The target is a winged helix-turn-helix DNA-binding protein from Moorella, possibly a single domain of it, with the sequence: MDSQYAVLDCLQKSDNLTQRDIAHRTGLSVGGVNLVLKKMVRKGLVKLEKVNGRSLRYILTPQGMAEKTRLAYQYMQSTYRQIVKTGRVLEEVVAERPEPVEQIIFYGPHDEVLEILKIAAGNLHIKHTTASCAADLAGLDGNTLVITWQAGEEYQPPQGVEGVNIIDRL

The starting design is a 65-residue minibinder: MDKEDLKYLRKFSREGIEKYLLIKYKKLGLAETDEFSEESMKEIRNTPEFKEIFSLFLDDVYNSQ

Predicted complex (target, then binder):
């Protein structure tokens, strides 16, 4: 997350912060915060306001709110590639099976990858469930495919279970 | 984004894409809480910031021709 977003986020959440407060919350140096704030004031993203004639505070403008949103979207912009890649990888893995896959078990954490995998399986018209522990993978019949997508020994398909860990394809 | 990727993305429901984006938004630290619960997802979904991100994403997917 870049320093500009961190400062804008800080100011959105509180309007009574000193530069040292901002530096503490963002992990930036006070000098770094000063440079970022000067730039933001010049751009109209932040305005400097006197309080009781003695202290100054930094106020996020409507333009600053819009810029924070643009930066957040820019940060998330790789999201389409991950959705497309994840969906296509599942399609490829299913198509590579010598026999038609009758059902899929997704074994792993409940994360953003799982949500895309579930939708992709639904688009393929393949029955799918999720498994919470390795014991749920025992005794599987027919053309059941276990899909995992995380690193680690616990996410390798157990011996005797037809499964694919797709992490290296993502 | 190329036109084949956009065509592929259009196979996904809006609700599924929204849920994906909510989870990603939290994992990237853009939300105030790290908890993954239905309550926290409802809170994020209703923020003006997330609504705009979701709208920008839908524009890229459905209104780019």
């Amino acid at each position: 997350m870049d320093s500009q977003y961190a400062v804008l986020d800080c100011l959105q959440k509180s309007d009574n912060l000193t530069q040292r407060d901002i530096a503490h919350r963002t992990g930036l140096s006070v000098g770094g915060v000063n440079l970022v704030l000067k730039k933001m004031v010049r751009k109209g993203l932040v305005k400097l306001e006197k309080v009781n004639g003695r202290s100054l505070r930094y106020i996020l403008t409507p333009q600053g709110m819009a810029e924070k949103t643009r930066l957040a979207y820019q940060y998330m912009q790789s999201t389409y590639r991950q959705i497309v890649k994840t969906g296509r990888v599942l399609e490829e893995v299913v198509a590579e099976r010598p026999e038609p896959v009758e059902q899929i078990i997704f074994y792993g954490p409940h994360d953003e990858v799982l949500e895309i995998l579930k939708i992709a399986a639904g688009n393929l018209h393949i029955k799918h469930t999720t498994a919470s522990c390795a014991a749920d993978l025992a005794g599987l019949d027919g053309n059941t495919l276990v899909i995992t997508w995380q690193a680690g020994e616990e996410y390798q398909p157990p011996q005797g279970v037809e499964g694919v860990n797709i992490i290296d394809r993502l | 984004m190329d036109k084949e990727d956009l065509k592929y993305l259009r196979k996904f429901s809006r609700e599924g894409i929204e849920k994906y984006l909510l989870i990603k938004y939290k994992k990237l630290g853009l939300a105030e809480t790290d908890e993954f619960s239905e309550e926290s997802m409802k809170e994020i979904r209703n923020t003006p910031e997330f609504k705009e991100i979701f709208s920008l994403f839908l524009d890229d997917v459905y209104n780019s021709q």

The site is largely helical. Target Met76, Tyr80, Ile83, Val84, Ile116 and Ile119 offer nonpolar surface, bordered by charged residues such as Lys68, Arg88, Glu91 and Glu112. The binder meets it chiefly through its first, second and fourth helices. All structures and effects on binding described here are computed, not measured. Mutations are always in the binder, and each variant is compared with the baseline, the best design up to that point.

## Variant 1: positions 4, 20 and 30

The binder bearing Glu4→Leu/Tyr20→Arg/Leu30→Arg is predicted to hold the target far less well than the starting design, which remains the baseline. No reliable complex emerges. Originally, Glu4 makes a backbone hydrogen bond with target Arg88, Tyr20 lies against target Ile83 and Ile116, and Leu30 meets target Met1 and Tyr5. Placing charged arginines on these largely nonpolar surfaces is a plausible cause.

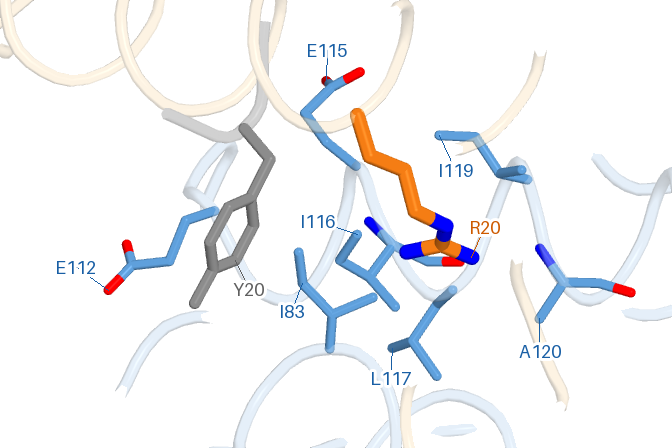
Tyr20→Arg, overlaid on the earlier pose near target Ile83, Ile116 and Ile119, with the old side chain gray, the new one orange and target residues blue. These views use one predicted model apiece and draw its polar contacts as dashes; the text goes by what most predictions agree on, which may be fewer bonds.

## Variant 2: positions 4, 19 and 27

For Glu4→Ala/Lys19→Arg/Lys27→Met, the computed result is a gain in binding, and all three mutations enter the baseline. Whereas Lys19 only grazes target Glu115, Arg19 forms a salt bridge with it and rests against Ile119. Met27 stays beside target Glu112 without the lysine's salt bridge, and Ala4 keeps the backbone bond to target Arg88. Arginine's reach may help, though its contribution is not isolated.

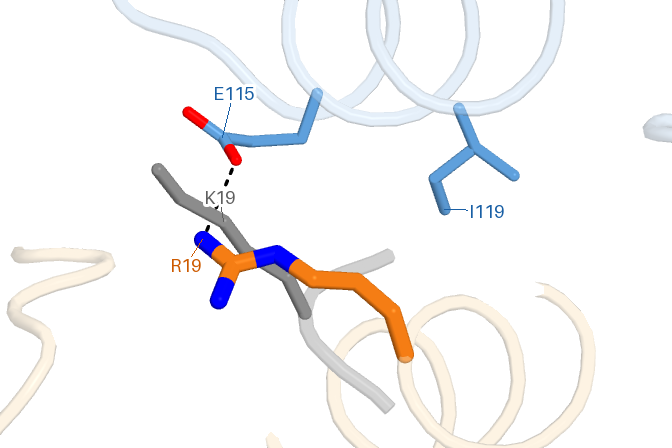
Lys19→Arg beside target Glu115 and Ile119.

## Variant 3: positions 19, 27 and 60

Arg19→Lys/Met27→Lys/Asp60→Glu is expected to weaken binding greatly and is set aside. The pose shifts. The restored lysines pair with target Glu115 and Glu112, although Lys19 also approaches the like charge of target Lys118. Asp60 hydrogen-bonds to target Tyr73 and Gln77, whereas Glu60 finds no lasting partner, perhaps because it is too long.

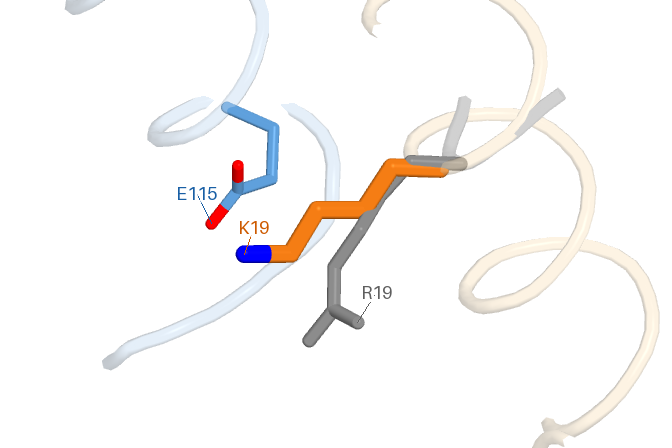
Arg19→Lys near target Glu115, with the old binder superposed on the new pose.

## Variant 4: positions 8, 9 and 12

Against the baseline, Tyr8→Ile/Leu9→Phe/Phe12→Ala binds far worse in the prediction, with no dependable placement. Baseline Tyr8 spans target Val84, Gly87 and Arg88 and hydrogen-bonds to Glu91, a combination isoleucine cannot supply. Leu9 meets target Tyr80 and Val84, and Phe12 meets target Ile83, Ile119 and Asn123. Reshaping so much of one patch probably spoils the fit.

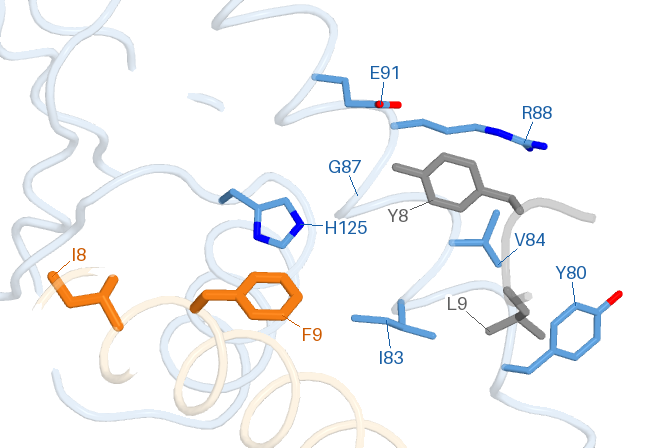
Tyr8→Ile and Leu9→Phe, overlaid on the earlier pose near target Tyr80, Val84, Arg88 and Glu91.

## Variant 5: positions 5, 25 and 57

Asp5→Ile/Tyr25→Val/Phe57→Trp is a large predicted loss, and its pose is uncertain. Isoleucine cannot reproduce the salt bridges from Asp5 to target Arg81 and Arg88. Valine offers less reach than Tyr25 toward target Met76, while tryptophan may crowd the place Phe57 occupies against target Tyr73 and Tyr80. Any of these could contribute.

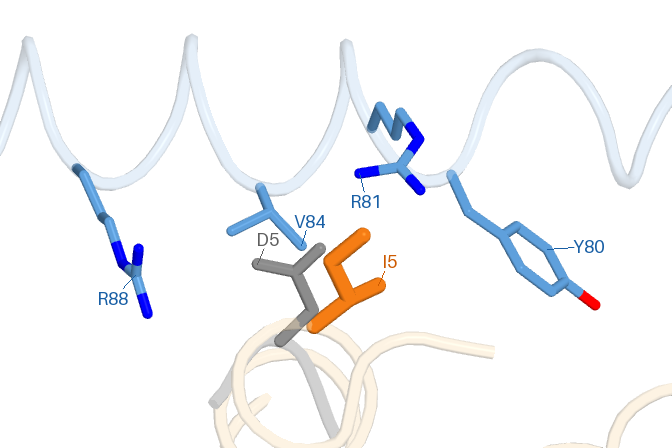
Asp5→Ile with target Tyr80, Arg81, Val84 and Arg88.

## Variant 6: positions 12, 13 and 16

Under Phe12→Leu/Ser13→Asn/Gly16→Trp, modelled binding is much worse, and the binder cannot be placed with confidence. In the baseline, Phe12 rests against target Ile119 and Asn123, Ser13 brushes Asn123, and Gly16 just reaches Ile119. A glycine so near the target may leave no room for tryptophan's large ring.

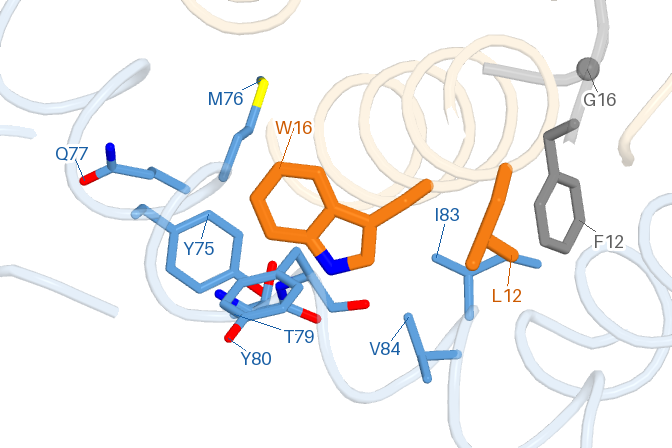
Phe12→Leu and Gly16→Trp, overlaid on the earlier pose, with target Met76, Tyr80, Ile83 and Val84.

## Variant 7: positions 12, 24 and 28

With Phe12→Tyr/Lys24→Glu/Leu28→Ala, the binder is predicted to adhere less well than the baseline. Tyr12 trades target Ile83 for Ala120. Glu24 moves against target Met76 and Tyr80, giving up the lysine's hydrogen bond to Gln82 and salt bridge to Glu112. Ala28 touches target Tyr75 and Met76 but no longer Tyr5 or Ala72. The lost polar bonds and the smaller side chain may both matter.

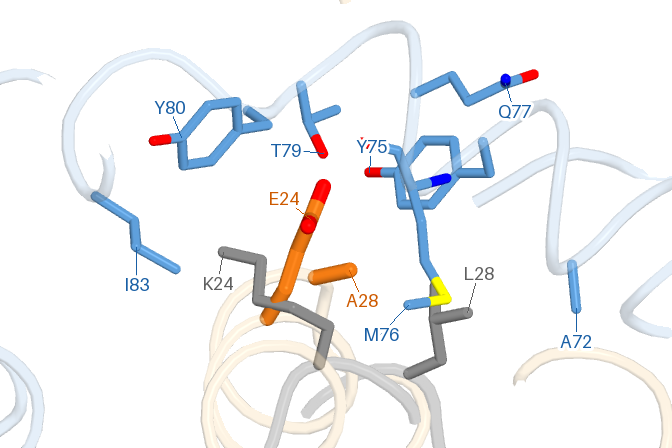
Lys24→Glu and Leu28→Ala near target Tyr75, Met76, Thr79 and Tyr80.

## Variant 8: positions 20, 28 and 30

The calculation for Tyr20→Gly/Leu28→Asn/Leu30→Phe gives a large loss in binding. Glycine removes the ring that covers target Tyr80, Ile83 and Ile116 and the hydroxyl available to Thr79; it also tends to destabilize helices. Asn28 only skims the target, where leucine lies against Tyr5, Ala72 and Tyr75. Phe30 spreads onto that surface, apparently without compensating.

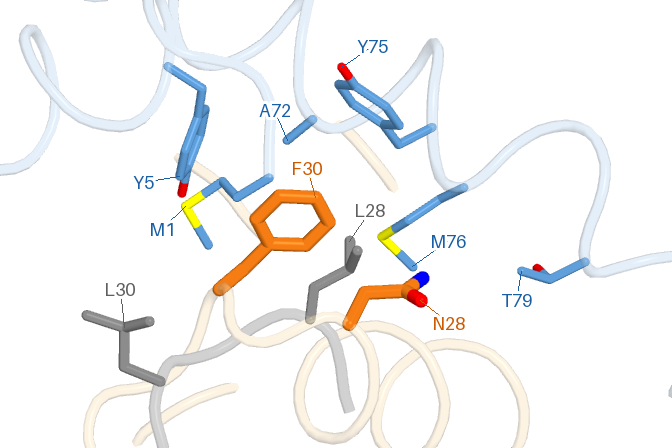
Leu30→Phe and Leu28→Asn near target Tyr5, Ala72 and Tyr75, with the old binder superposed on the new pose.

## Variant 9: positions 2, 32 and 49

Asp2→Ala/Glu32→Pro/Glu49→Asp is expected to reduce binding sharply. Ala2 loses a backbone hydrogen bond to target Tyr80, and binder Asp5 parts from target Arg81. Asp49 retains the salt bridge to target Lys68 and the hydrogen bond to Thr69, with less packing, while neither residue at 32 holds the target steadily. These modest changes do not readily explain so large a loss.

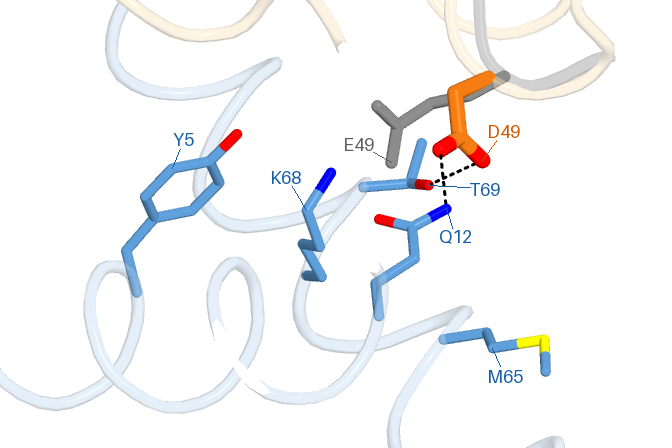
Glu49→Asp beside target Tyr5, Lys68 and Thr69.

## Variant 10: positions 5, 27 and 36

Relative to the baseline, Asp5→Glu/Met27→Leu/Phe36→Leu is computed to bind far worse. Glu5 keeps the salt bridge to target Arg81 but misses Arg88, suggesting that length matters as well as charge. Leu27 scarcely reaches target Glu112, and Leu36 abandons the phenylalanine's contact with target Asp111, Glu112 and Glu115.

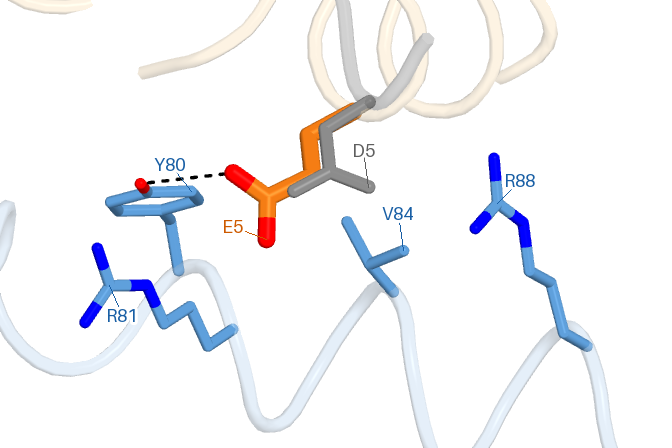
Asp5→Glu among target Tyr80, Arg81, Val84 and Arg88.

## Variant 11: positions 4, 12 and 24

Ala4→Glu/Phe12→Leu/Lys24→Asp is a predicted gain for binding and becomes the baseline. The restored Glu4 now forms a salt bridge with target Arg88. Asp24 relinquishes target Gln82 and Glu112 to lie against Met76 and Ile83 and hydrogen-bond to Thr79, whose hydroxyl suits a short polar partner. Leu12 retains only target Asn123, but binder Tyr20 and Ile23 reach target Ile119, and binder Lys11 pairs with target Glu91.

No single mutation can take the credit. Leu12 is evidently tolerated here, which points toward Asn13 or Trp16 as the difficulty in variant 6.

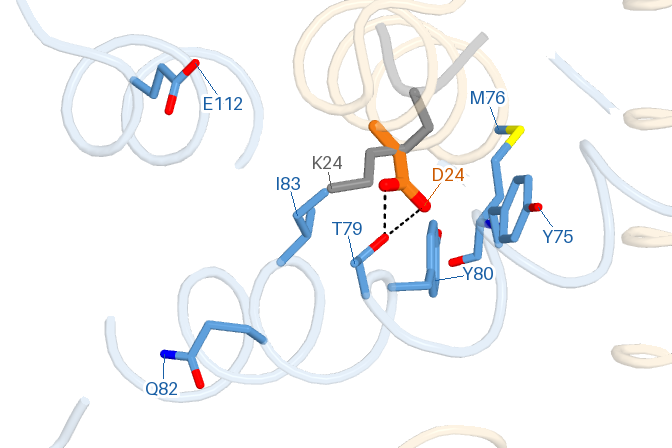
Lys24→Asp near target Met76, Thr79, Ile83 and Glu112.

## Variant 12: positions 19, 27 and 32

Under Arg19→Lys/Met27→Lys/Glu32→Asp, predicted binding is essentially unaffected, and the baseline stands. Lys19 rests on target Ile119 as arginine does, and Lys27 keeps target Glu112 but loses Ile83. Asp32 gains a salt bridge to target Lys13, possibly offset by repulsion from target Asp9. Tolerance of these lysines casts suspicion on Glu60 in variant 3, although the baseline differs.

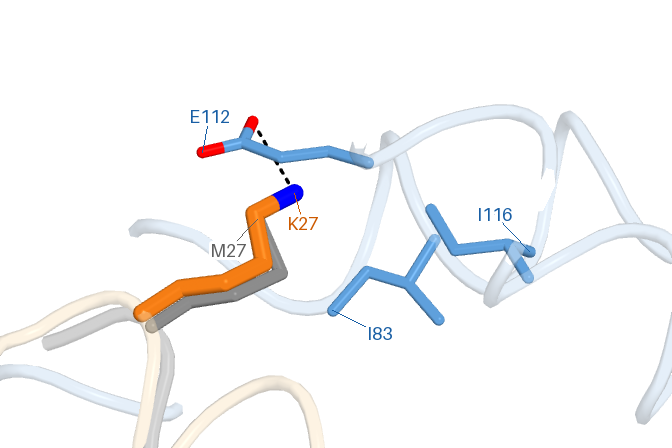
Met27→Lys near target Ile83, Glu112 and Ile116.

## Variant 13: positions 16, 27 and 57

The binder carrying Gly16→Thr/Met27→Lys/Phe57→Gln is predicted to attach much more weakly, and no trustworthy pose results. Since variant 12 accommodates Lys27, the other mutations are likelier causes. Threonine adds a branched side chain where Gly16 skirts target Ile119 and Asn123, and glutamine puts a polar amide where Phe57 meets the rings of target Tyr73 and Tyr80.

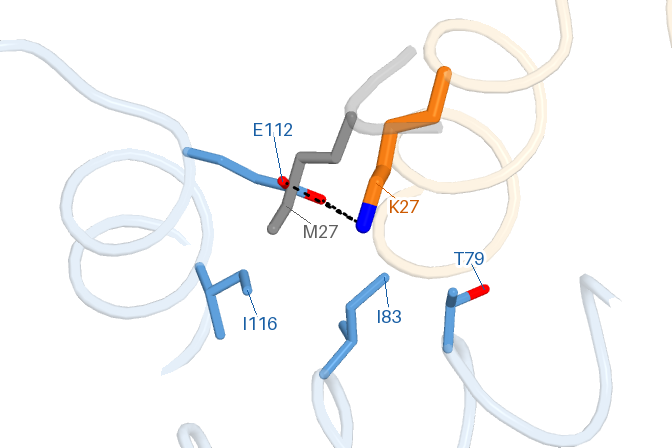
Met27→Lys with target Thr79, Ile83, Glu112 and Ile116.

## Variant 14: positions 19, 21 and 28

For Arg19→Leu/Leu21→Ile/Leu28→Ala, the modelled outcome is a large loss in binding. Leu19 preserves the contact with target Ile119. However, Ile21 makes only glancing contact with target Met76, and Ala28 largely vacates the surface Leu28 covers on target Tyr75, Met76 and Thr79. Thinner packing around Met76 is a reasonable explanation.

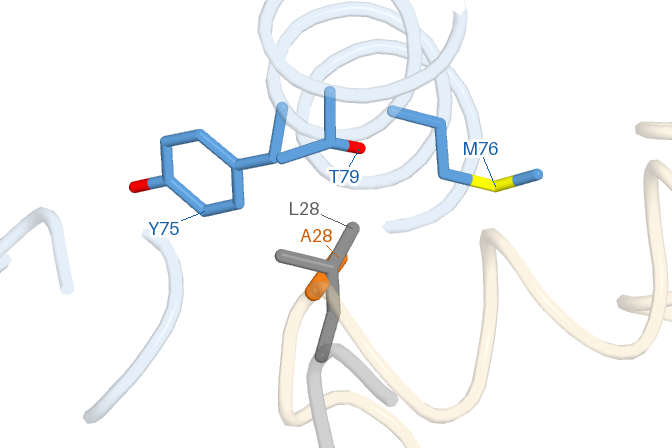
Leu28→Ala beside target Tyr75, Met76 and Thr79.

## Variant 15: positions 11, 24 and 27

Lys11→Thr/Asp24→Glu/Met27→Lys is expected to weaken binding. Thr11 exchanges the salt bridge with target Glu91 for a hydrogen bond to Asn123. Glu24 bonds to target Tyr75 instead of Thr79, leaves Ile83 and approaches the like charge of Glu112, so its extra length appears unhelpful. Lys27 pairs with target Glu112, but binder Asp5 loses its bridge to target Arg88.

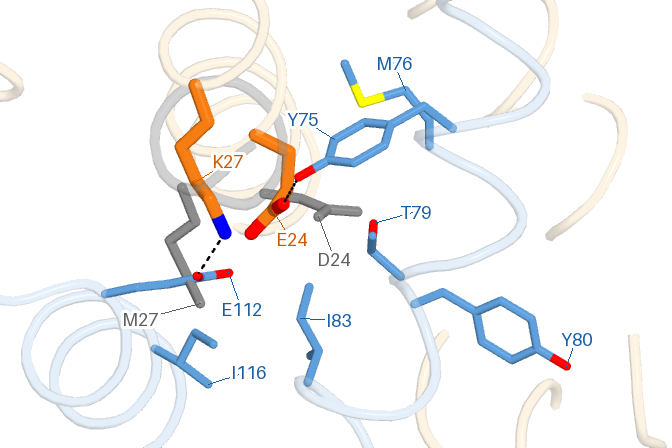
Asp24→Glu and Met27→Lys near target Tyr75, Thr79, Ile83 and Glu112.

## Variant 16: positions 4, 21 and 30

Compared with the baseline, Glu4→Ile/Leu21→Ala/Leu30→Phe is predicted to bind worse. Ile4 still touches target Arg88 but cannot pair with its charge. Ala21 leaves target Met76, as do binder Asp24 and Tyr25. Phe30 has no stable contact, whereas leucine nestles among target Met1, Tyr5, Ala72 and Met76. Again, the predicted loss accompanies an uncovering of Met76.

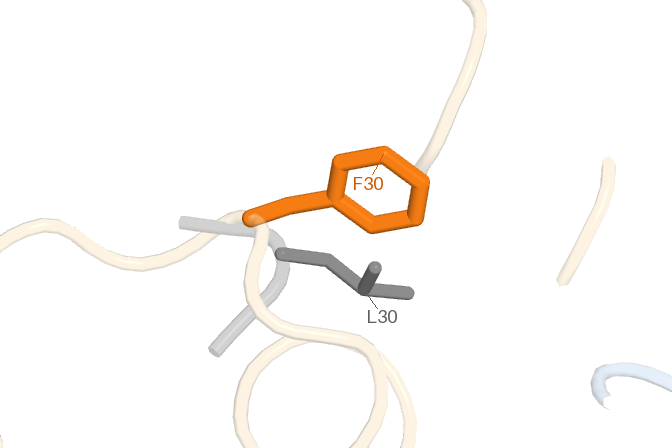
Leu30→Phe, with the old binder superposed on the new pose and no target residue near enough to draw.

## Variant 17: positions 24, 25 and 28

Asp24→Tyr/Tyr25→Glu/Leu28→Phe is a large computed loss for binding, with no credible arrangement of the complex. All three baseline residues touch target Met76. Aromatic rings at 24 and 28 may overfill the space beside it and Thr79, while Glu25 replaces a ring with a charge next to the nonpolar methionine.

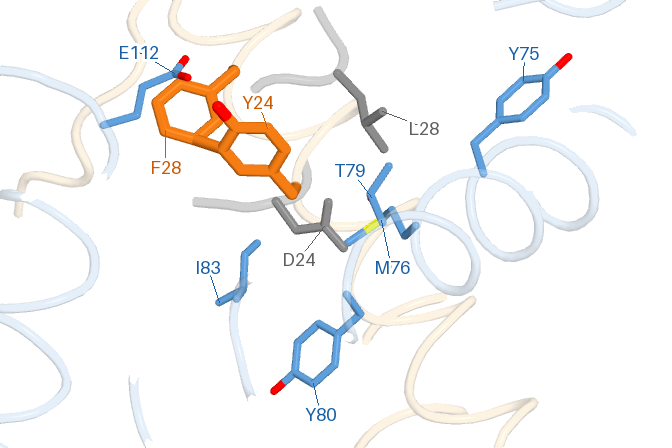
Asp24→Tyr and Leu28→Phe, overlaid on the earlier pose near target Tyr75, Met76, Thr79 and Ile83.

## Variant 18: positions 23, 30 and 60

Under Ile23→Arg/Leu30→Val/Asp60→Met, predicted binding is worse, and the pose moves. Arg23 keeps target Ile119 but loses Ile116. The shorter Val30 meets only target Ala6 in place of the leucine's cluster of partners, and Met60 cannot replace the aspartate's hydrogen bonds to target Tyr73 and Gln77. Several anchors thus seem to loosen together.

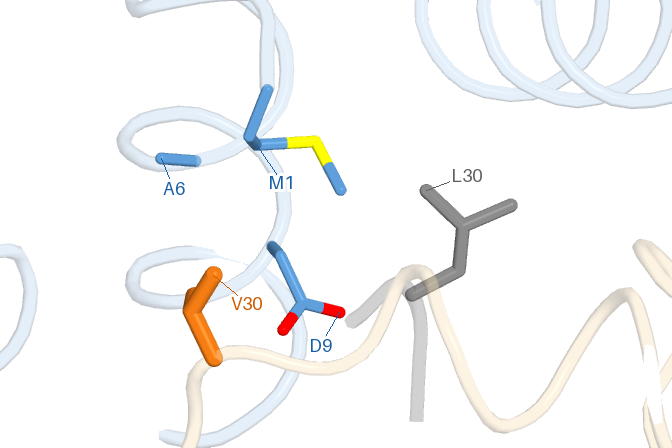
Leu30→Val near target Met1, Ala6 and Asp9, with the old binder superposed on the new pose.

## Variant 19: positions 24, 28 and 57

The binder bearing Asp24→Asn/Leu28→Glu/Phe57→Ile is predicted to hold the target about as well as the baseline, which is retained. Asn24 hydrogen-bonds to the backbone of target Met76 and contacts Thr79, Tyr80 and Ile83. Glu28 gives up the leucine's packing but takes over hydrogen bonding to target Thr79. Ile57 keeps target Tyr80 and loses Tyr73. The new contacts may balance those surrendered.

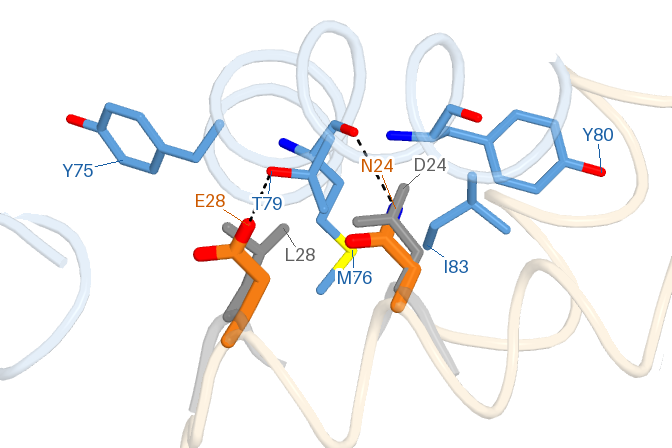
Asp24→Asn and Leu28→Glu near target Met76, Thr79, Tyr80 and Ile83.

## The resulting design

The best design is variant 11, with a confidently modelled interface and far better predicted binding than the start. With Glu4 restored, its net changes are Phe12→Leu/Lys19→Arg/Lys24→Asp/Lys27→Met, giving the sequence: MDKEDLKYLRKLSREGIERYLLIDYKMLGLAETDEFSEESMKEIRNTPEFKEIFSLFLDDVYNSQ

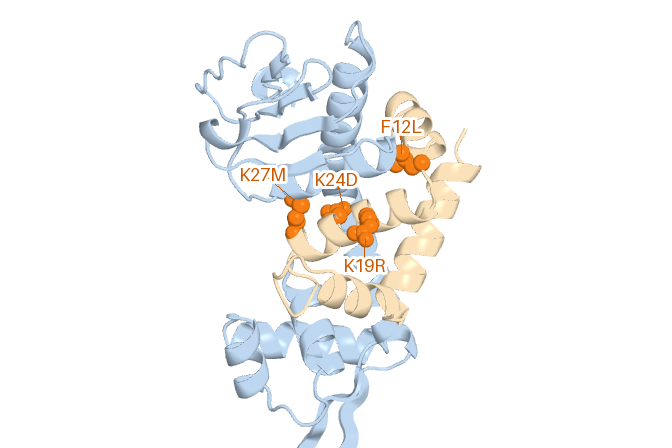
The final complex, with the target pale blue, the binder pale orange and side chains that differ from the start as orange spheres.

Because mutations are tested in groups, individual preferences remain inferences. The predictions favor a close-fitting nonpolar center: binder Leu21, Tyr25, Leu28, Leu30 and Ile53 around target Met76, and binder Tyr20 and Ile23 over the surface of target Ile83, Ile116 and Ile119. Binder position 24 suits a short polar residue, aspartate or asparagine, near target Thr79. Position 57 suits phenylalanine against target Tyr80, with isoleucine tolerated in one combination, as is glutamate at 28. Positions 19 and 27 can accept lysine.

At the edges, the predictions favor complementary charges and hydrogen bonds. Binder Glu4 and Asp5 face target Arg88, with Asp5 also reaching Arg81, while binder Tyr8 covers target Val84 and Gly87. Binder Lys11 pairs with target Glu91, binder Glu49 with target Lys68, and binder Asp60 with target Tyr73 and Gln77. The changes to avoid, as judged by predicted binding, are enlarging Gly16, removing the ring at 20, replacing the leucines at 21 and 30, shrinking Leu28, and lengthening the aspartates at 5, 24 and 60.